User: The target is a bacterial Hpt domain-containing protein.

Target sequence: MQQHSSNANTAMTRQVNKTGINLRDKCLRPGDDNEAAQQAITRAEQALEHLSVNFDDWIVTESRQLAKSRDDAKAAGFSENALRDLFQAAHNLKGQATTLGYPLADEICASLCRLIDKIPDKSRLPLLLIDQHVDAVRAVVAEGAKGTDNPKASVLAKRLHDVTGDFLAQEAARAGAA

Starting minibinder: MSKLIKFLKDNGEQGRNIVDFLIAVEDINDDKDKKVFRKPAKVLKKQLLRFVKENGSDEQVKELKKLI

Computed backbone of the complex, before any changes:
Amino acid sequence: MQQHSSNANTAMTRQVNKTGINLRDKCLRPGDDNEAAQQAITRAEQALEHLSVNFDDWIVTESRQLAKSRDDAKAAGFSENALRDLFQAAHNLKGQATTLGYPLADEICASLCRLIDKIPDKSRLPLLLIDQHVDAVRAVVAEGAKGTDNPKASVLAKRLHDVTGDFLAQEAARAGAA
Amino acid sequence: MSKLIKFLKDNGEQGRNIVDFLIAVEDINDDKDKKVFRKPAKVLKKQLLRFVKENGSDEQVKELKKLI
């Protein structure tokens, strides 16, 4: 017994931009009318569309885990183990967020990973800035700010990126002067 | 091989949908078109590995790594 329900559903071209992935625009080539190649692309898009029903719950879960890791790190005084867990949660979400439809959350997590990874003296980690990154990820997800077009989320991601870059530059200059 | 795929499909709709996606991507002939799915495929392969690591055996993890 094979695939049961068949696939006879609508050959539905769901709006791929809701997942943050524009697969159809990237897969189609001018002049490509090969029906077999189009069928394989359509099946991949349909399967991804079926998966996307769960993407909102998935990223809510990952953002909640990020917030929990931040809360645990605070409770543990940002011990080395707690900081590693926080970095791993941010890195995991960074690896997934664009695929789940949230490229701005991806950018914010990348900024957080850079902050934790690049600061020379971990005792100087700016705890408020860490909180702001985690809270920003949660806000982007809670507001459903998919894609890159949300103006409030875009400004927030840019601000966090710029402040983090300025902070890291200051810390590098201070460490080099020592 | 088919035992691992059956396990994944039998353990929930999400496992079935991930396998269906990965198979469909393998059926794409043009490498440029296939490349468009590279990042989603990487994310979903990691999700499969995580599921099998938590719910399956070391042999099933090894088998899955060979397939993906």

All structures and binding effects here are computed predictions, not laboratory measurements.

What does N to Q at position 17, in the binder's helix 2, do?

Advisor: This mutation is predicted to stabilize the complex greatly, and it becomes the baseline. The longer amide keeps target L51 and also reaches H50. The binder shifts, bringing its Q14 and I18 against target W58, with a hydrogen bond from Q14, so part of the benefit may be indirect.

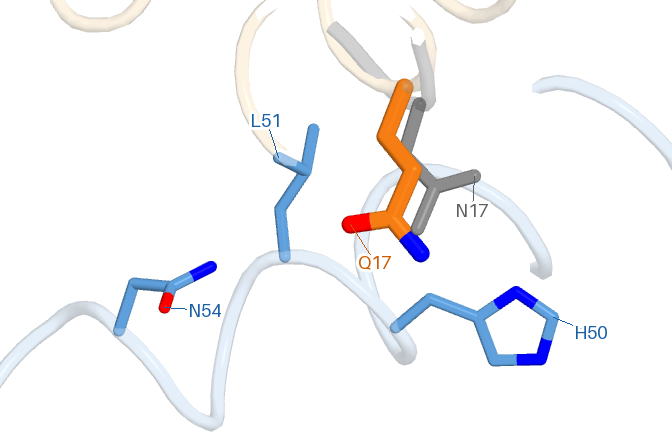
N to Q at position 17, with the old side chain in gray overlaid on the new pose, the new one in orange, and target H50, L51 and N54 in blue. In every panel, a dashed line is a polar contact in that particular model; only those that persist from model to model count as bonds in the text.

User: What about K to R at position 46, in helix 3?

Advisor: Predicted stability is about the same, so the baseline keeps K46. Both positive side chains lie against target Q96. Arginine loses the hydrogen bond to target N92, at no apparent net cost.

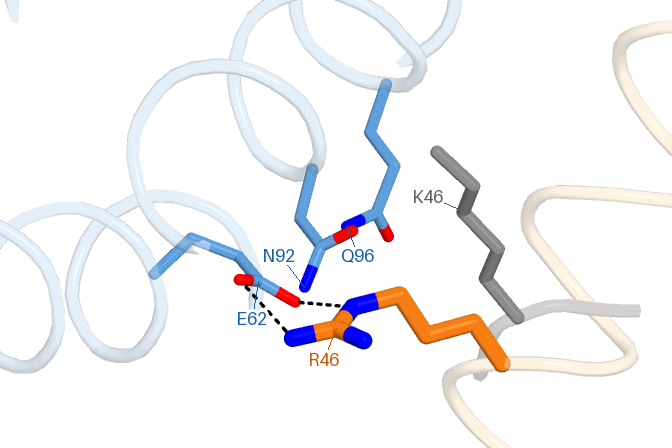
K to R at position 46, with target E62, N92 and Q96.

User: And K to R at position 39, in the same helix?

Advisor: The complex is predicted to be neither stabilized nor destabilized, and K39 stays. Lysine only grazes target G95 and T99, and arginine similarly brushes target N17 and T99.

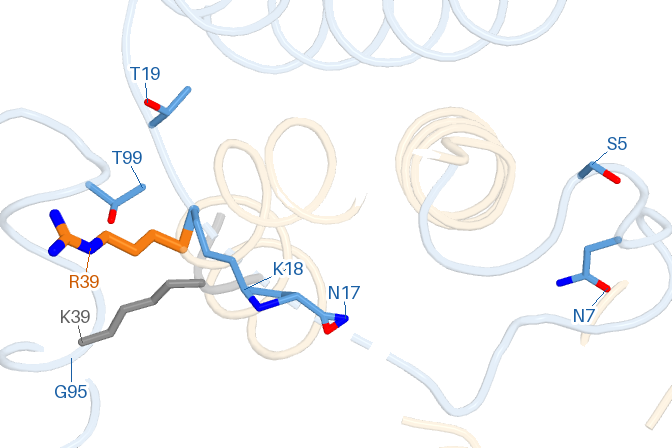
K to R at position 39, with target residues including N17, G95 and T99.

User: How does Q to Y at position 14, in helix 2, fare?

Advisor: It is predicted to destabilize the complex severely and is dropped. Glutamine hydrogen-bonds to target N54 and W58, whereas tyrosine rests against target L51 and N54 without those bonds. The bulky ring may displace the binder, whose I18 leaves target W58 while its K46 leaves target N92 and Q96.

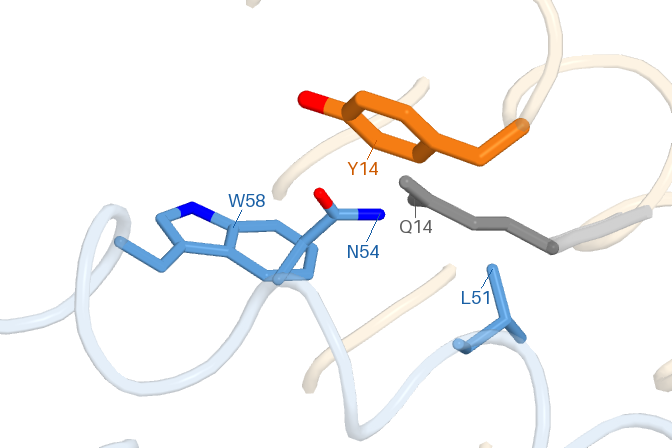
Q to Y at position 14, with target L51, N54 and W58.

User: This round combines A to G at position 24, K to F at 34, F to G at 37 and L to A at 44. What happens?

Advisor: Strong destabilization is predicted, so the baseline stands. No reliable pose emerges to show new contacts. In the baseline, binder A24 meets target R43 and A44, F37 covers target I41, A44 and E45, and L44 touches target L51 and W58; K34 has no lasting partner. Lost hydrophobic surface and helix-loosening glycines could both contribute.

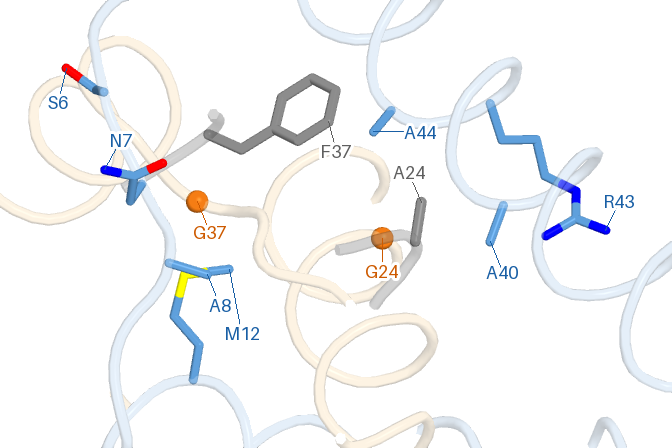
F to G at position 37 and A to G at 24, overlaid on the earlier pose, with target residues including A40, R43 and A44.

User: What about K to E at position 9, Q to E at 14, P to H at 40 and K to R at 46?

Advisor: Together they are predicted to stabilize the complex, and all enter the baseline. Binder E9, in helix 1, makes no consistent contact. E14 keeps the hydrogen bond to target W58 but leaves N54. H40 touches target L48 and T99 as proline does, and may suit helix 3 better. R46 now retains the bond to target N92 and lies against both N92 and Q96. That mutation is neutral alone, and no single change can take the credit.

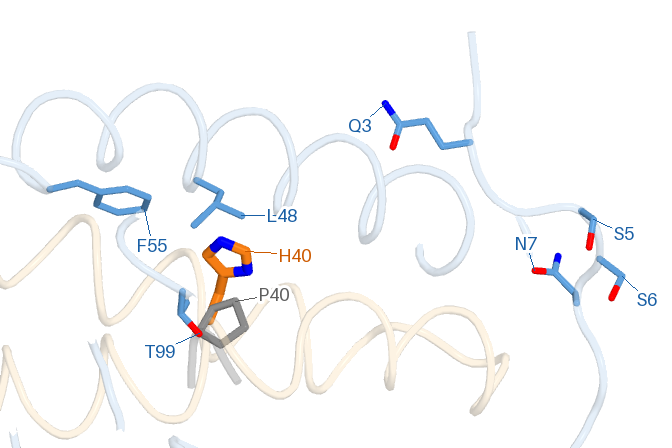
P to H at position 40, with target residues including L48, F55 and T99.

User: And E to V at position 26, I to F at 28, N to D at 29 and I to L at 68?

Advisor: This set is predicted to destabilize the complex greatly and is discarded. In the baseline's loop, I28 nestles against target A40 and I41, and N29 skims target A37; binder E26 and I68 lack steady partners. Phenylalanine might crowd the loop, but the new pose is too uncertain to assign a cause.

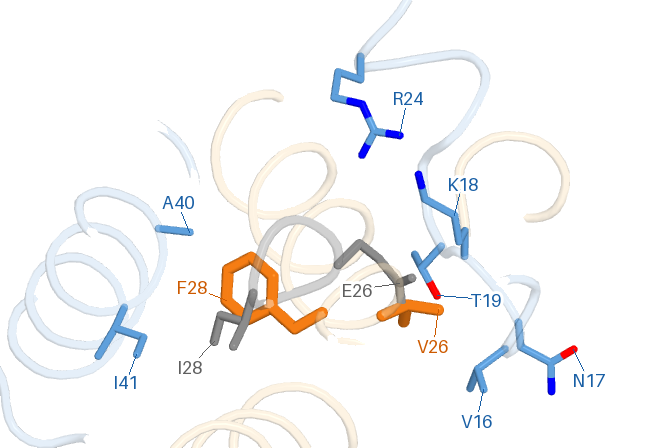
I to F at position 28 and E to V at 26, overlaid on the earlier pose, with target residues including A40 and I41.

User: What does A to L at position 24, in helix 2, do?

Advisor: The prediction is a sharply destabilized complex, so A24 stays. Its methyl group sits against target R43 and A44, where leucine probably lacks room, though the variant has no dependable pose to confirm this.

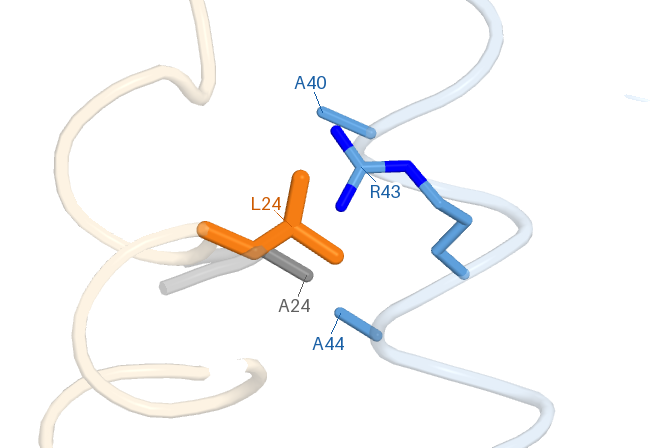
A to L at position 24, overlaid on the earlier pose, with target A40, R43 and A44.

User: How about E to S at position 13, I to D at 23, R to Q at 50 and L to Q at 67?

Advisor: These are predicted to destabilize the complex heavily, and none is kept. Only position 50 has a regular partner, target T61, which glutamine loses. Binder H40 gains a hydrogen bond to target T99, but E14 loses its bond to target W58 and V43 leaves target L100. Polar replacements for I23 and L67 might also weaken the binder's fold.

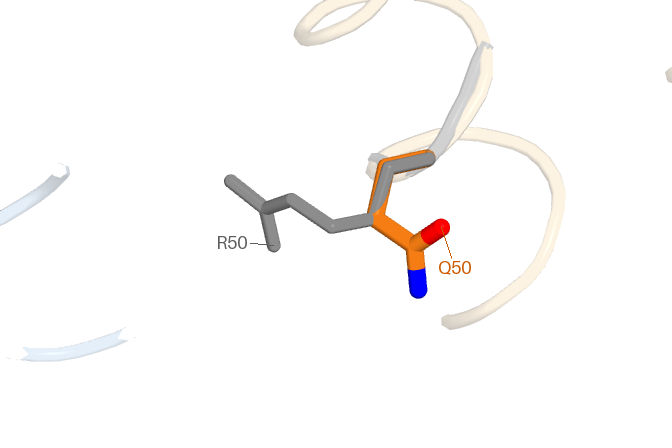
R to Q at position 50, with the old binder overlaid on the new pose.

User: What follows from E to D at position 26, in helix 2?

Advisor: Predicted stability hardly moves, and E26 remains. Unlike glutamate, the shorter aspartate touches target I21. Binder I5 also meets target K26 and C27, and binder R16 hydrogen-bonds to that cysteine's backbone. Extra contacts need not mean extra stability.

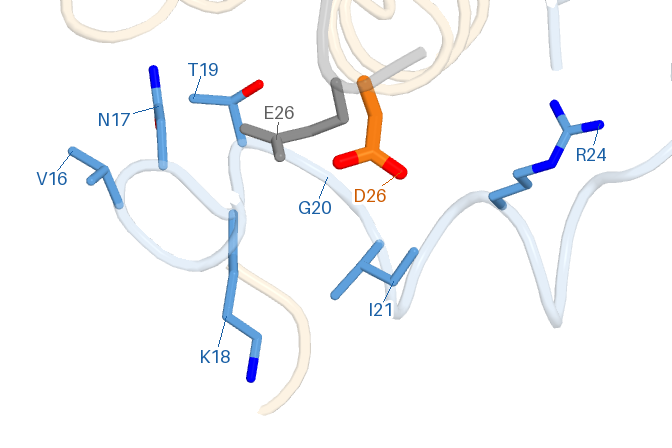
E to D at position 26, with target residues including I21 and R24.

User: And E to R at position 14, N to W at 29, F to Y at 37 and H to W at 40?

Advisor: The combination is predicted to destabilize the complex, so the baseline holds. Binder R14 touches target N54 and W58 but loses the hydrogen bond, plausibly because arginine cannot accept one from tryptophan. W29 leans more fully on target A37, and W40 adds target F55. Y37 hydrogen-bonds to target E45 and trades A44 and L48 for I41. Their individual effects cannot be separated.

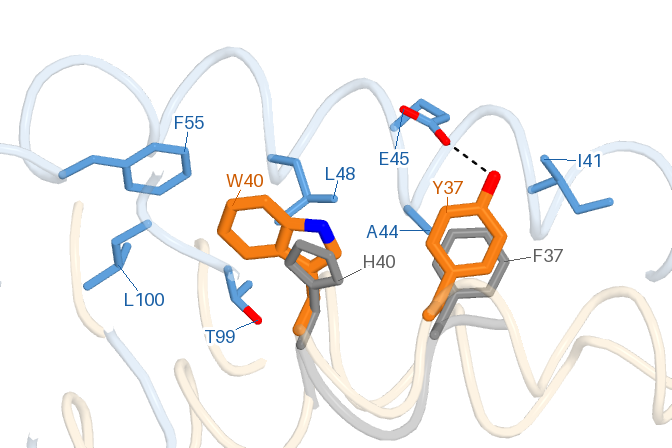
F to Y at position 37 and H to W at 40, with target residues including E45, L48, F55 and T99.

User: What does K to R at position 39 do on this baseline?

Advisor: Again, no real change in stability is predicted, and K39 stays. Either side chain merely brushes target T99.

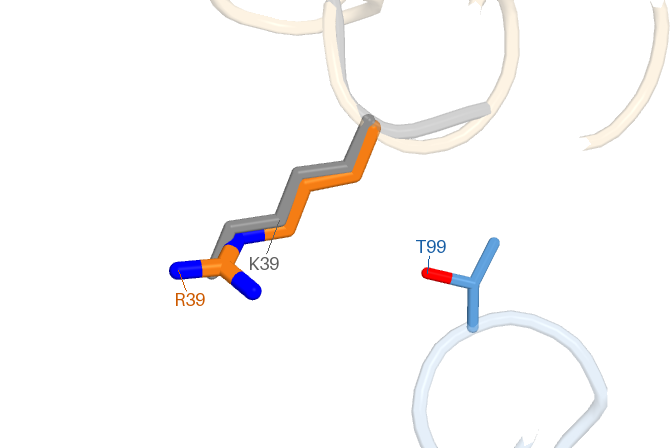
K to R at position 39, with the old binder overlaid on the new pose, beside target T99.

User: How does Q to N at position 47, in helix 3, turn out?

Advisor: A large destabilization is predicted, so Q47 is retained. Both amides contact target W58 and hydrogen-bond to Q96, but only glutamine also bonds to target E62. Asparagine seems too short to bridge them, and a new contact between binder E14 and target N54 does not compensate.

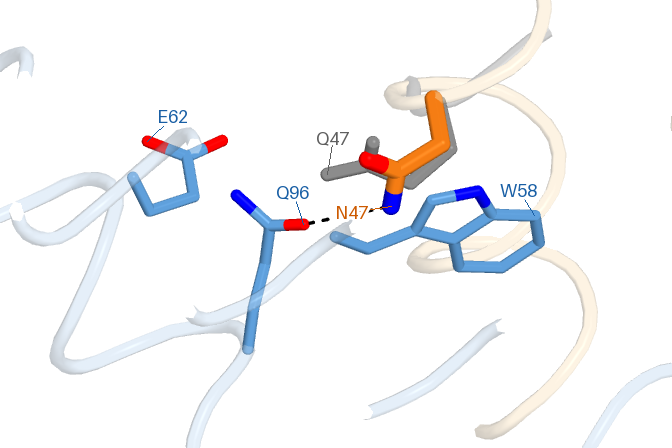
Q to N at position 47, with the old binder overlaid on the new pose, beside target W58, E62 and Q96.

User: What about L to F at position 44, also in helix 3?

Advisor: It is predicted to destabilize the complex and is not adopted. The ring keeps leucine's partners, target L51 and W58, and adds L48, F55 and T99. Binder Q17 and H40 gain hydrogen bonds, although H40 leaves target L48. These contacts do not readily explain the loss; crowding is one possibility.

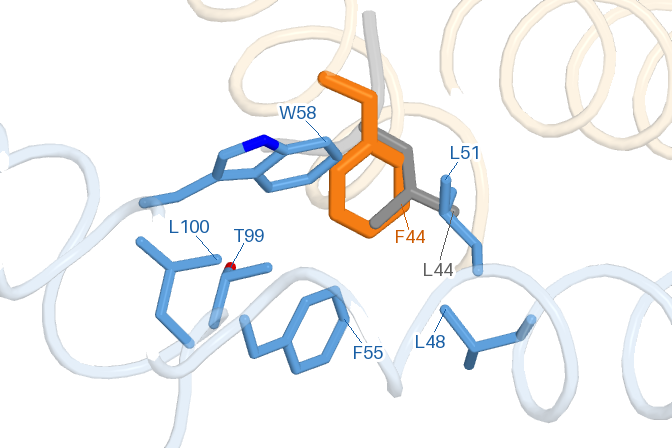
L to F at position 44, with target residues including L48, L51, F55 and W58.

User: And L to F at position 67, in helix 4?

Advisor: The complex is predicted to be about as stable, so L67 stays. Neither hydrophobic residue holds a target contact, though binder V36 newly meets target L23.

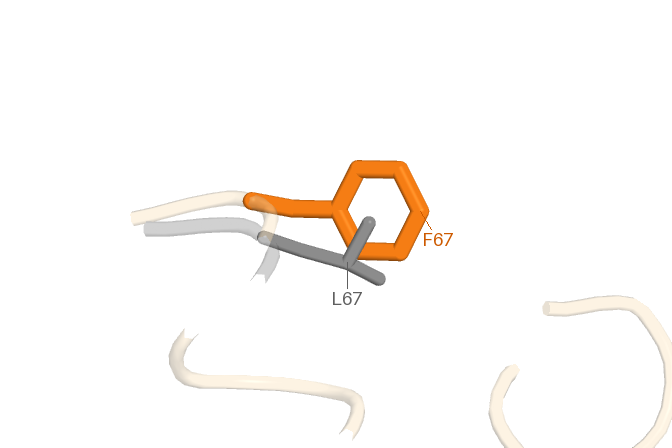
L to F at position 67, with the old binder overlaid on the new pose.

User: Which design comes out best, and what does this target want?

Advisor: The best carries N to Q at position 17, K to E at 9, Q to E at 14, P to H at 40 and K to R at 46. Its complex is predicted to be far more stable than the starting one.

Final sequence: MSKLIKFLEDNGEEGRQIVDFLIAVEDINDDKDKKVFRKHAKVLKRQLLRFVKENGSDEQVKELKKLI

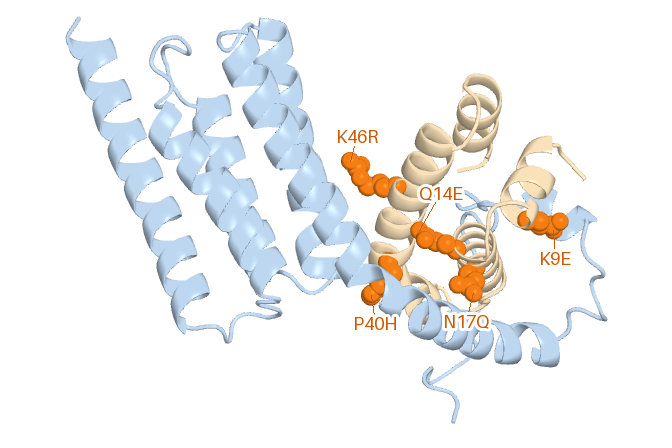
The final complex, with the target pale blue, the binder pale orange and mutated side chains as orange spheres.

The predictions favor a hydrophobic binder face, with I18, F21, F37 and L44 covering target A44, L48, L51 and W58, flanked by binder I28 and V43. Around it, they favor glutamine at 17, a hydrogen-bond acceptor at 14 for target W58, and glutamine at 47 to span target E62 and Q96. The best design also pairs binder D27 with target R43, H40 with target L48 and T99, and R46 with target N92, though none is shown to be essential.

Fit appears to matter more than added contact. The predictions favor keeping alanine at 24 and avoiding tyrosine at 14, phenylalanine at 44 and a shorter amide at 47.